User: What surface of this VOC domain-containing protein does the nanobody cover?

Target: MKSLNNLECVTLFVDDLARARAFYESVFDARPIYSDAVCSVIGLGGVMVNLLQETEALQLVQPVVPAASSAGPRMLMTIRVGDVDDACERLRQNGVDLVNGPIDRPWGRRTAAFSDPSGHMWEIAQEIPS

Starting nanobody: QVQLVESGGGSVQPGESLRLSCQASGRNFSNFDFAWYRQAPGKQRELVARIDPLGVTEYGDSAWGRFTISRDNTRNTVYLQMTSLNVEDTAVYYCNGRERRFGPDFKRENYWGRGTQVTVSS

Computed backbone of the complex, before any changes:
């Protein structure tokens, strides 16, 4: 039996699929590998990110009720980049306001964070040479 | 609807190579998981290799280190490159396609080819 060690897909529940699709295509420069009326899927490295209209989320997680977007973030997804300051400039050019950073963290990384239109949090990070 | 047609099977001697092809027709090729399975006489069908829409691969124990799965989304074709073949690789090889669904309708369409015979004998 193989271990549970192949993260295939992260499903993000979004409150406005059209707006989410536009954000991810522009900000992540990612074309969808699949789109229909309720979802849009992009690839980030070897992981799929499924933007799913939140009205459809119950079928995935029932009997648990999904939290509203106003509940605040419970996840932070990190993207390694070569240059956080450069990436922050590109985010600004795409109209994305940072939630925090860029800042050098005591754990040896330079990071900045931003939110998508549905409240999902992303971090960009680079290693700081010692 | 999607149809899968395998080709490239045949008879070879131990140590030789073969390349199997699976031509897919239909829509949404890029949103499919594809796999090769094989079945020897009297044995259960077993996974040889699979490849997802992003090109991420998994291999069955029998294929480890000798076989390579790949896909060409431009040609709607899935390949299995087999090297260092031995008599234990003799089987019918089947192409499998599974369309991914991420919305509320999770009925995944599951398609099988008719198979192609690979025979390894001296």
């Amino acid at each position: 039996m193989k271990s549970l060690n192949n993260l295939e897909c992260v499903t993000l529940f979004v409150d406005d699929l059209a707006r989410a699709r536009a954000f991810y295509e522009s900000v992540f420069d990612a074309r969808p590998i699949y789109s229909d009326a309720v979802c849009s899927v992009i690839g980030l490295g070897g992981v799929m990110v499924n933007l799913l209209q939140e009205t459809e989320a119950l079928q995935l997680v029932q009997p648990v009720v999904p939290a509203a977007s106003s509940a605040g973030p419970r996840m932070l997804m990190t993207i390694r980049v070569g240059d956080v300051d450069d990436a922050c400039e590109r985010l600004r050019q795409n109209g994305v306001d940072l939630v925090n950073g860029p800042i050098d963290r005591p754990w040896g990384r330079r990071t900045a964070a931003f939110s998508d239109p549905s409240g999902h949090m992303w971090e960009i990070a680079q290693e700081i040479p010692s | 609807q999607v149809q899968l047609v395998e080709s490239g099977g045949g008879s070879v001697q131990p140590g030789e190579s073969l390349r199997l092809s699976c031509q897919a027709s239909g829509r949404n090729f890029s949103n499919f998981d594809f796999a090769w399975y094989r079945q020897a006489p009297g044995k259960q069908r077993e996974l040889v290799a699979r490849i997802d829409p992003l090109g991420v691969t998994e291999y069955g124990d029998s294929a480890w280190g000798r076989f390579t799965i790949s896909r060409d989304n431009t040609r709607n074709t899935v390949y299995l490159q087999m090297t260092s073949l031995n008599v234990e690789d003799t089987a019918v090889y089947y192409c499998n396609g599974r369309e991914r669904r991420f919305g509320p309708d999770f009925k995944r369409e599951n398609y099988w080819g008719r198979g192609t015979q690979v025979t390894v004998s001296s």

Expert: It covers a stretch of strands with neighbouring loops and a helix. CDR1 meets target Y34, CDR2 lies around target G46 and M48, and CDR3 reaches from target E8 across V41 and N50 to Q59. Numbering is sequential along each chain. All structures and outcomes here are computed, not measured.

User: What happens with nanobody edits R to H at position 100, G to S at 103 and D to L at 105?

Expert: Predicted affinity rises, and all three carry forward. H100 trades a salt bridge with target E8 for a hydrogen bond. Where glycine and aspartate only grazed the surface, S103 hydrogen-bonds to target D36 and L105 rests against target V38. No single edit can take the credit.

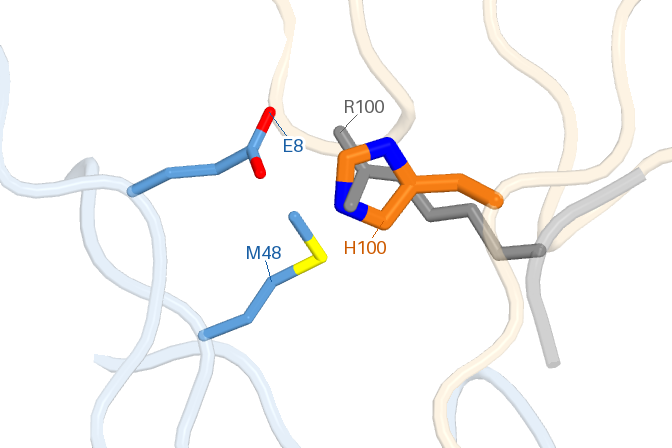
R to H at position 100, old side chain gray and new orange, with target E8 and M48 in blue. Dashes in these pictures mark polar contacts in a single prediction; the text counts only contacts that most of the models share.

User: And F to N at position 106?

Expert: The predicted effect is positive, so N106 joins the best design so far. Phenylalanine only skimmed target Y34 and D36, whereas asparagine settles against Y34, and binder S103 gains target C39. A smaller, polar residue may fit here more easily.

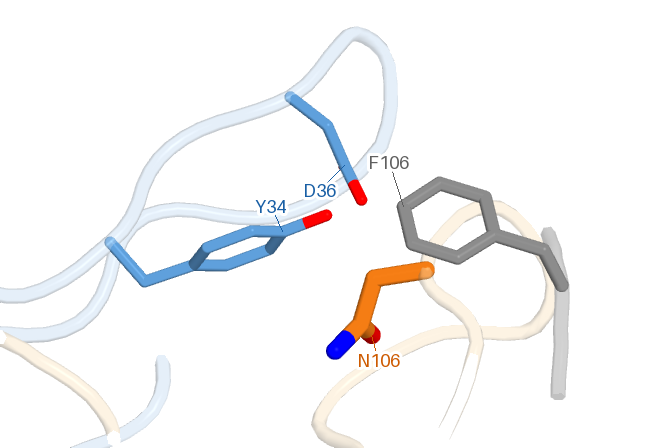
F to N at position 106, beside target Y34 and D36.

User: What about N to P at position 31, F to L at 102 and L to S at 105?

Expert: Predicted affinity falls sharply. P31 adds target I33, but L102 loses packing against target Y34, M48 and N50, and S105 gives up target D36, A37 and V38. Reduced hydrophobic coverage is a plausible cause, though the edits are not separated.

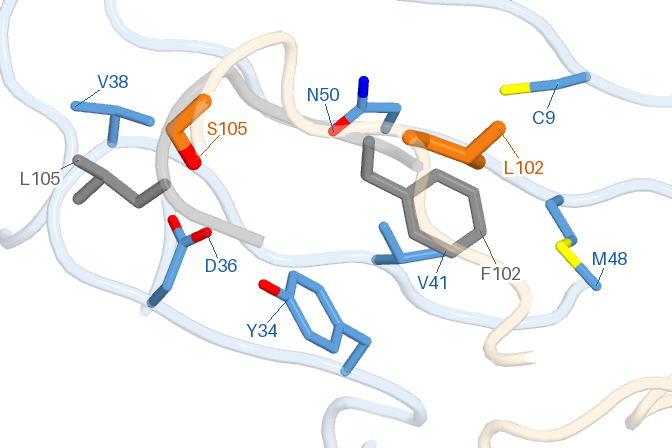
F to L at position 102 and L to S at 105, near target Y34, V38 and M48.

User: N to I at position 31?

Expert: This mutant is predicted to be deleterious. Isoleucine still touches target Y34, but binder S30 loses its hydrogen bond to the target I33 backbone, and binder L54 also leaves I33. The branched side chain may nudge CDR1 out of place.

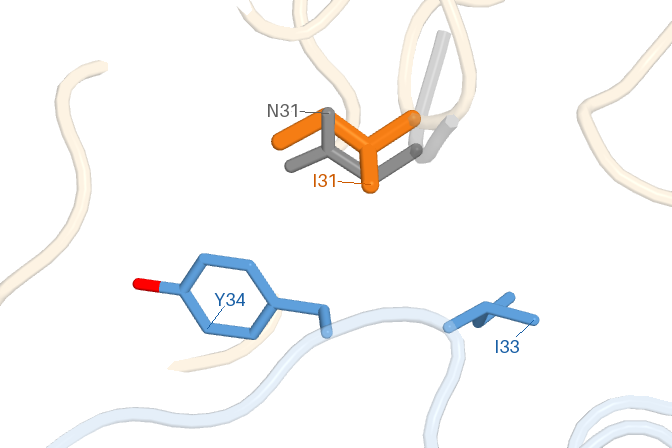
N to I at position 31, with target I33 and Y34.

User: How does F to Y at position 102 fare?

Expert: Predicted affinity decreases greatly. Phenylalanine nestles among target Y34, V41, M48 and N50; tyrosine keeps only M48 and the backbone hydrogen bond to N50. This largely nonpolar site probably accommodates the extra hydroxyl poorly.

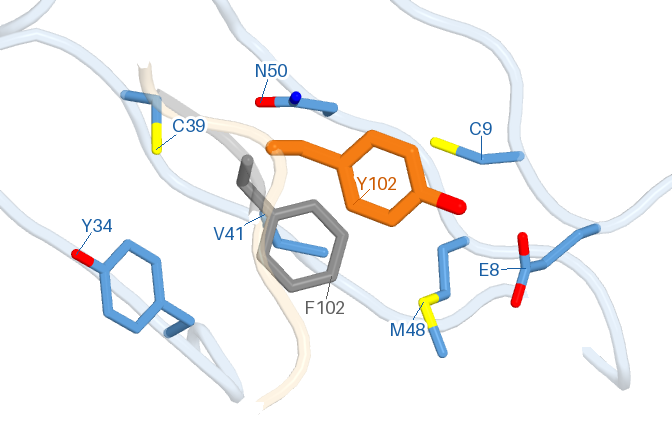
F to Y at position 102, among target Y34, V41, M48 and N50.

User: Suppose N to I at position 31 comes with H to Y at 100 and K to E at 107?

Expert: The predicted effect is negative. Y100 keeps histidine's partners and hydrogen-bonds to target E8, while position 107 makes no lasting contact either way. Binder S30 and L54 lose target I33, as with I31 alone, suggesting that edit contributes.

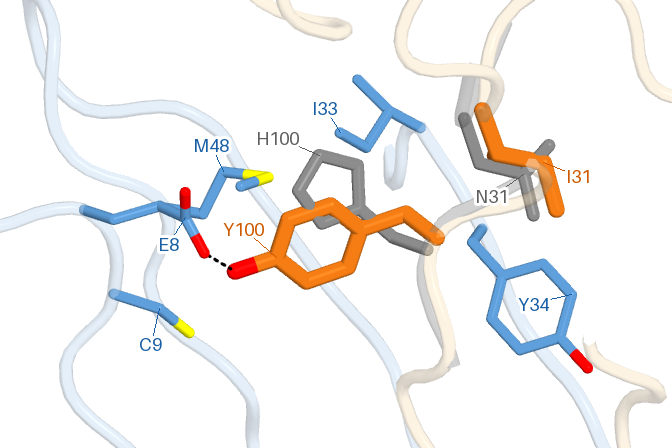
H to Y at position 100 and N to I at 31, with target E8, Y34 and M48.

User: S to T at position 30?

Expert: It is predicted to be neutral, so serine stays. Threonine, which also carries a hydroxyl, preserves the hydrogen bond to the target I33 backbone. Its added packing there brings no clear gain.

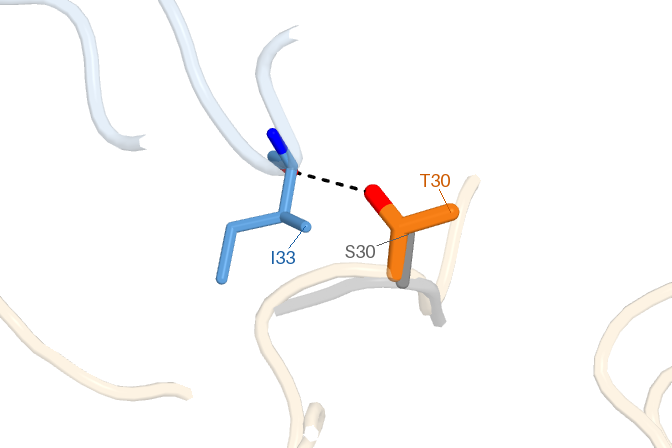
S to T at position 30, next to target I33.

User: What does S to H at position 103 do?

Expert: Predicted affinity falls steeply. Histidine retains target D36 and C39 and adds V38, but binder S30, N31 and F102 each lose a contact. The bulkier ring may displace the rest of the interface.

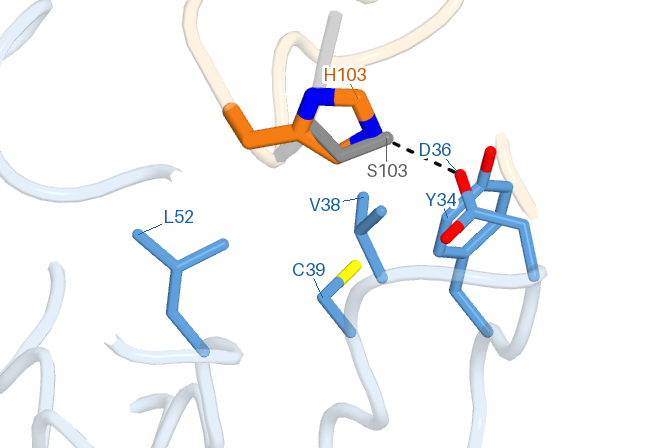
S to H at position 103, by target D36, V38 and C39.

User: And P to Y at position 104?

Expert: Predicted affinity is essentially unchanged, and the edit is not kept. Tyrosine lies against target Q59 as proline does, adding hydrogen bonds to it and to the target L60 backbone. The contacts do not explain the lack of benefit.

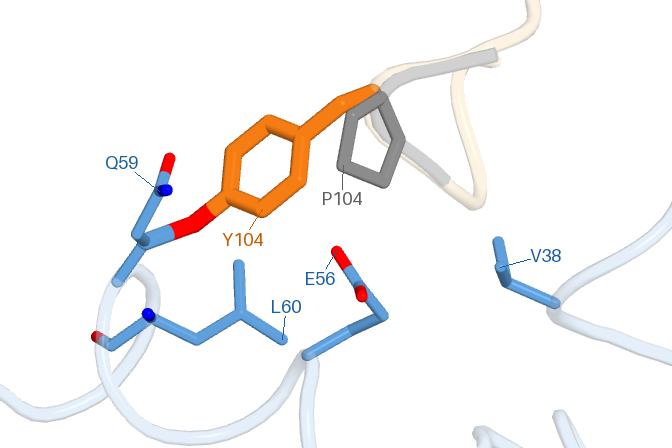
P to Y at position 104, near target Q59 and L60.

User: F to I at position 102?

Expert: The predicted effect is strongly negative. Isoleucine holds target N50 and picks up C9, but loses Y34, V41 and M48. A short, branched chain apparently cannot span what the flat ring covers.

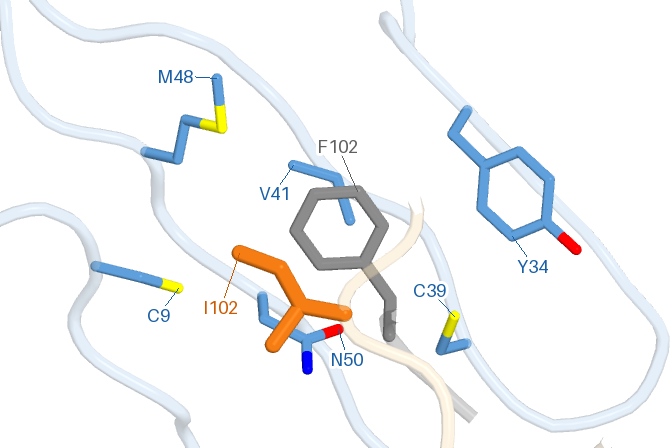
F to I at position 102, with target C9, Y34, V41, M48 and N50.

User: How about N to K at position 106?

Expert: Predicted affinity decreases. Lysine still meets target Y34, while binder S103 loses target C39. That small difference leaves the cause unclear.

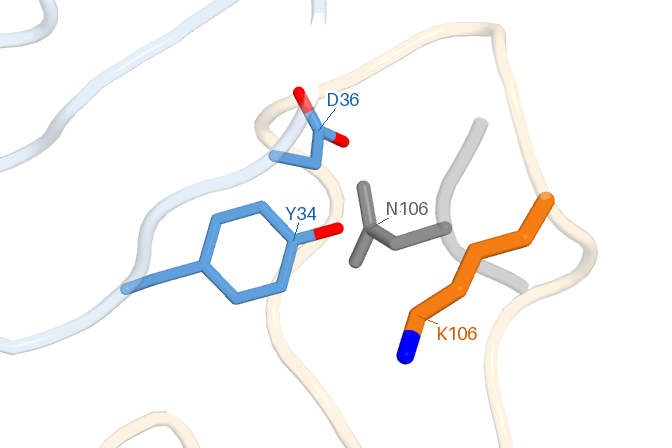
N to K at position 106, beside target Y34 and D36.

User: S to T at position 103?

Expert: This mutant is predicted to be highly deleterious. Threonine touches target V38, C39 and L52 but lacks serine's hydrogen bond to D36. Since histidine keeps that bond and also fares badly, limited room is the likelier shared explanation.

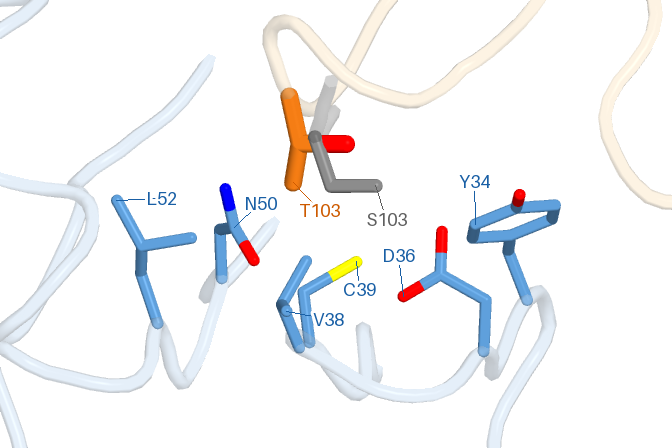
S to T at position 103, among target D36, V38, C39 and L52.

User: What of N to H at position 31, L to F at 54 and L to V at 105?

Expert: Predicted affinity falls a long way. In the best design so far, these positions touch target Y34, the patch around G46, and D36 through V38, respectively. The mutant cannot be placed reliably, so contacts cannot explain the result or single out an edit.

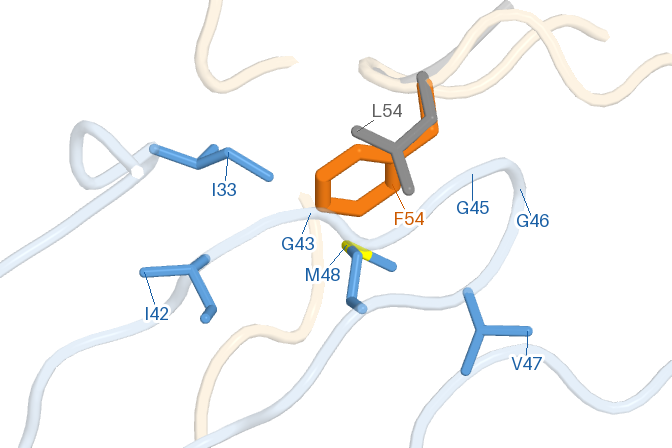
L to F at position 54, overlaid on the earlier design's pose, near target I33, G46 and M48.

User: P to S at position 104?

Expert: Predicted affinity increases, and S104 carries forward. Proline's contact with target Q59 gives way to backbone and side-chain hydrogen bonds with target E56. Serine offers an amide hydrogen and a hydroxyl, both absent in proline, which probably suit that carboxylate.

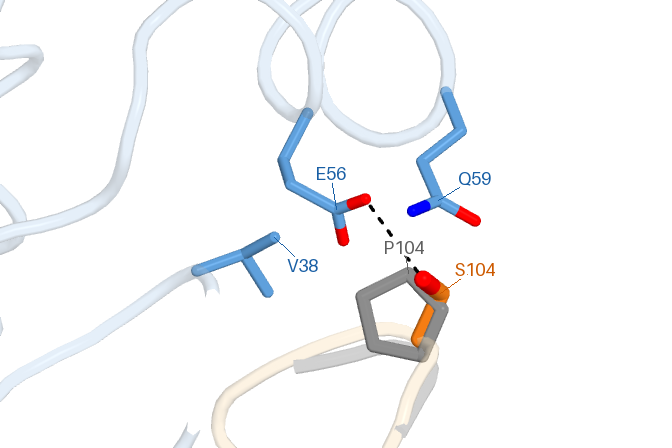
P to S at position 104, with target E56 and Q59.

User: And S to L at position 30, F to L at 102 and S to T at 103?

Expert: Together they have a large negative predicted effect. L30 loses the bond to target I33, L102 loses target Y34 and the bond to N50, and T103 loses target D36. Binder S104 also releases target E56. T103 is damaging alone, but the others' shares are unknown.

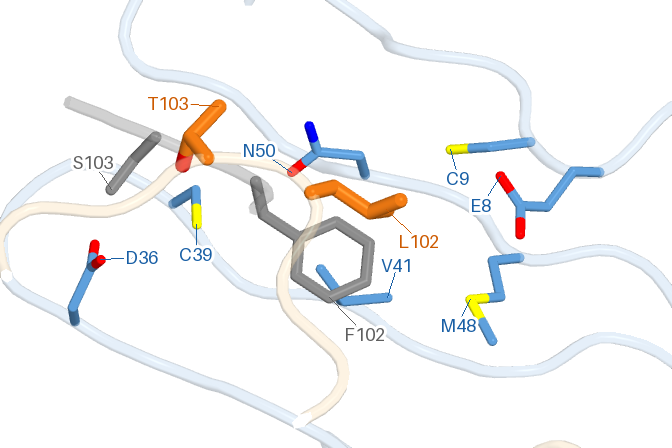
F to L at position 102 and S to T at 103, near target D36, V41 and N50.

User: R to L at position 101?

Expert: Predicted affinity falls. Arginine only brushes target Q59, and leucine has no stable partner. Despite gains elsewhere, binder S104 loses its backbone bond to target E56, so arginine may support the loop's shape.

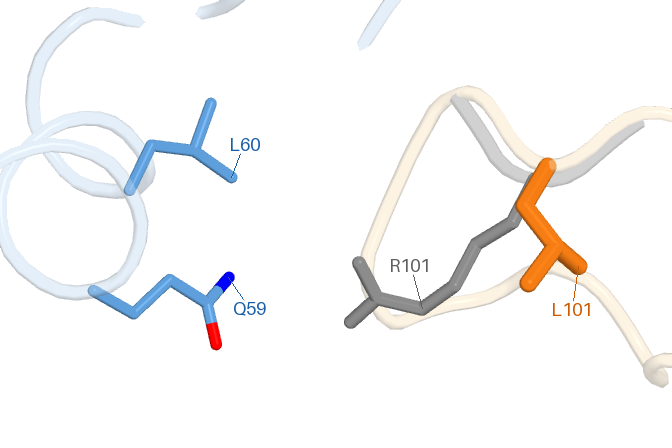
R to L at position 101, near target Q59 and L60.

User: Which design is best overall, and what does this target want?

Expert: The best carries H100, S103, S104, L105 and N106, with a confidently modelled interface and predicted affinity far above the start.

Final nanobody: QVQLVESGGGSVQPGESLRLSCQASGRNFSNFDFAWYRQAPGKQRELVARIDPLGVTEYGDSAWGRFTISRDNTRNTVYLQMTSLNVEDTAVYYCNGREHRFSSLNKRENYWGRGTQVTVSS

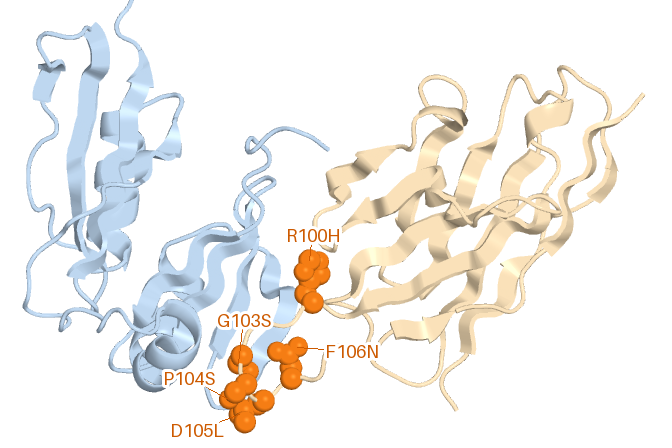
The final complex, target pale blue and binder pale orange, with side chains that differ from the start as orange spheres.

The predictions favor phenylalanine at binder position 102, spanning target Y34, V41, M48 and N50, followed by small hydrogen-bonding serines at 103 and 104 for target D36 and E56. Around these, they favor hydrophobic L105 against target V38, compact N106 against target Y34, and retaining R101. Binder H100 meets target E8, S30 or T30 offers a hydroxyl to target I33, N31 adjoins target Y34, and P53, L54 and V56 cover the patch around target G46 and M48.

They disfavor tyrosine or isoleucine at 102, extra bulk at 103, isoleucine at 31 and lysine at 106. A new local contact is not enough, particularly when contacts elsewhere are lost.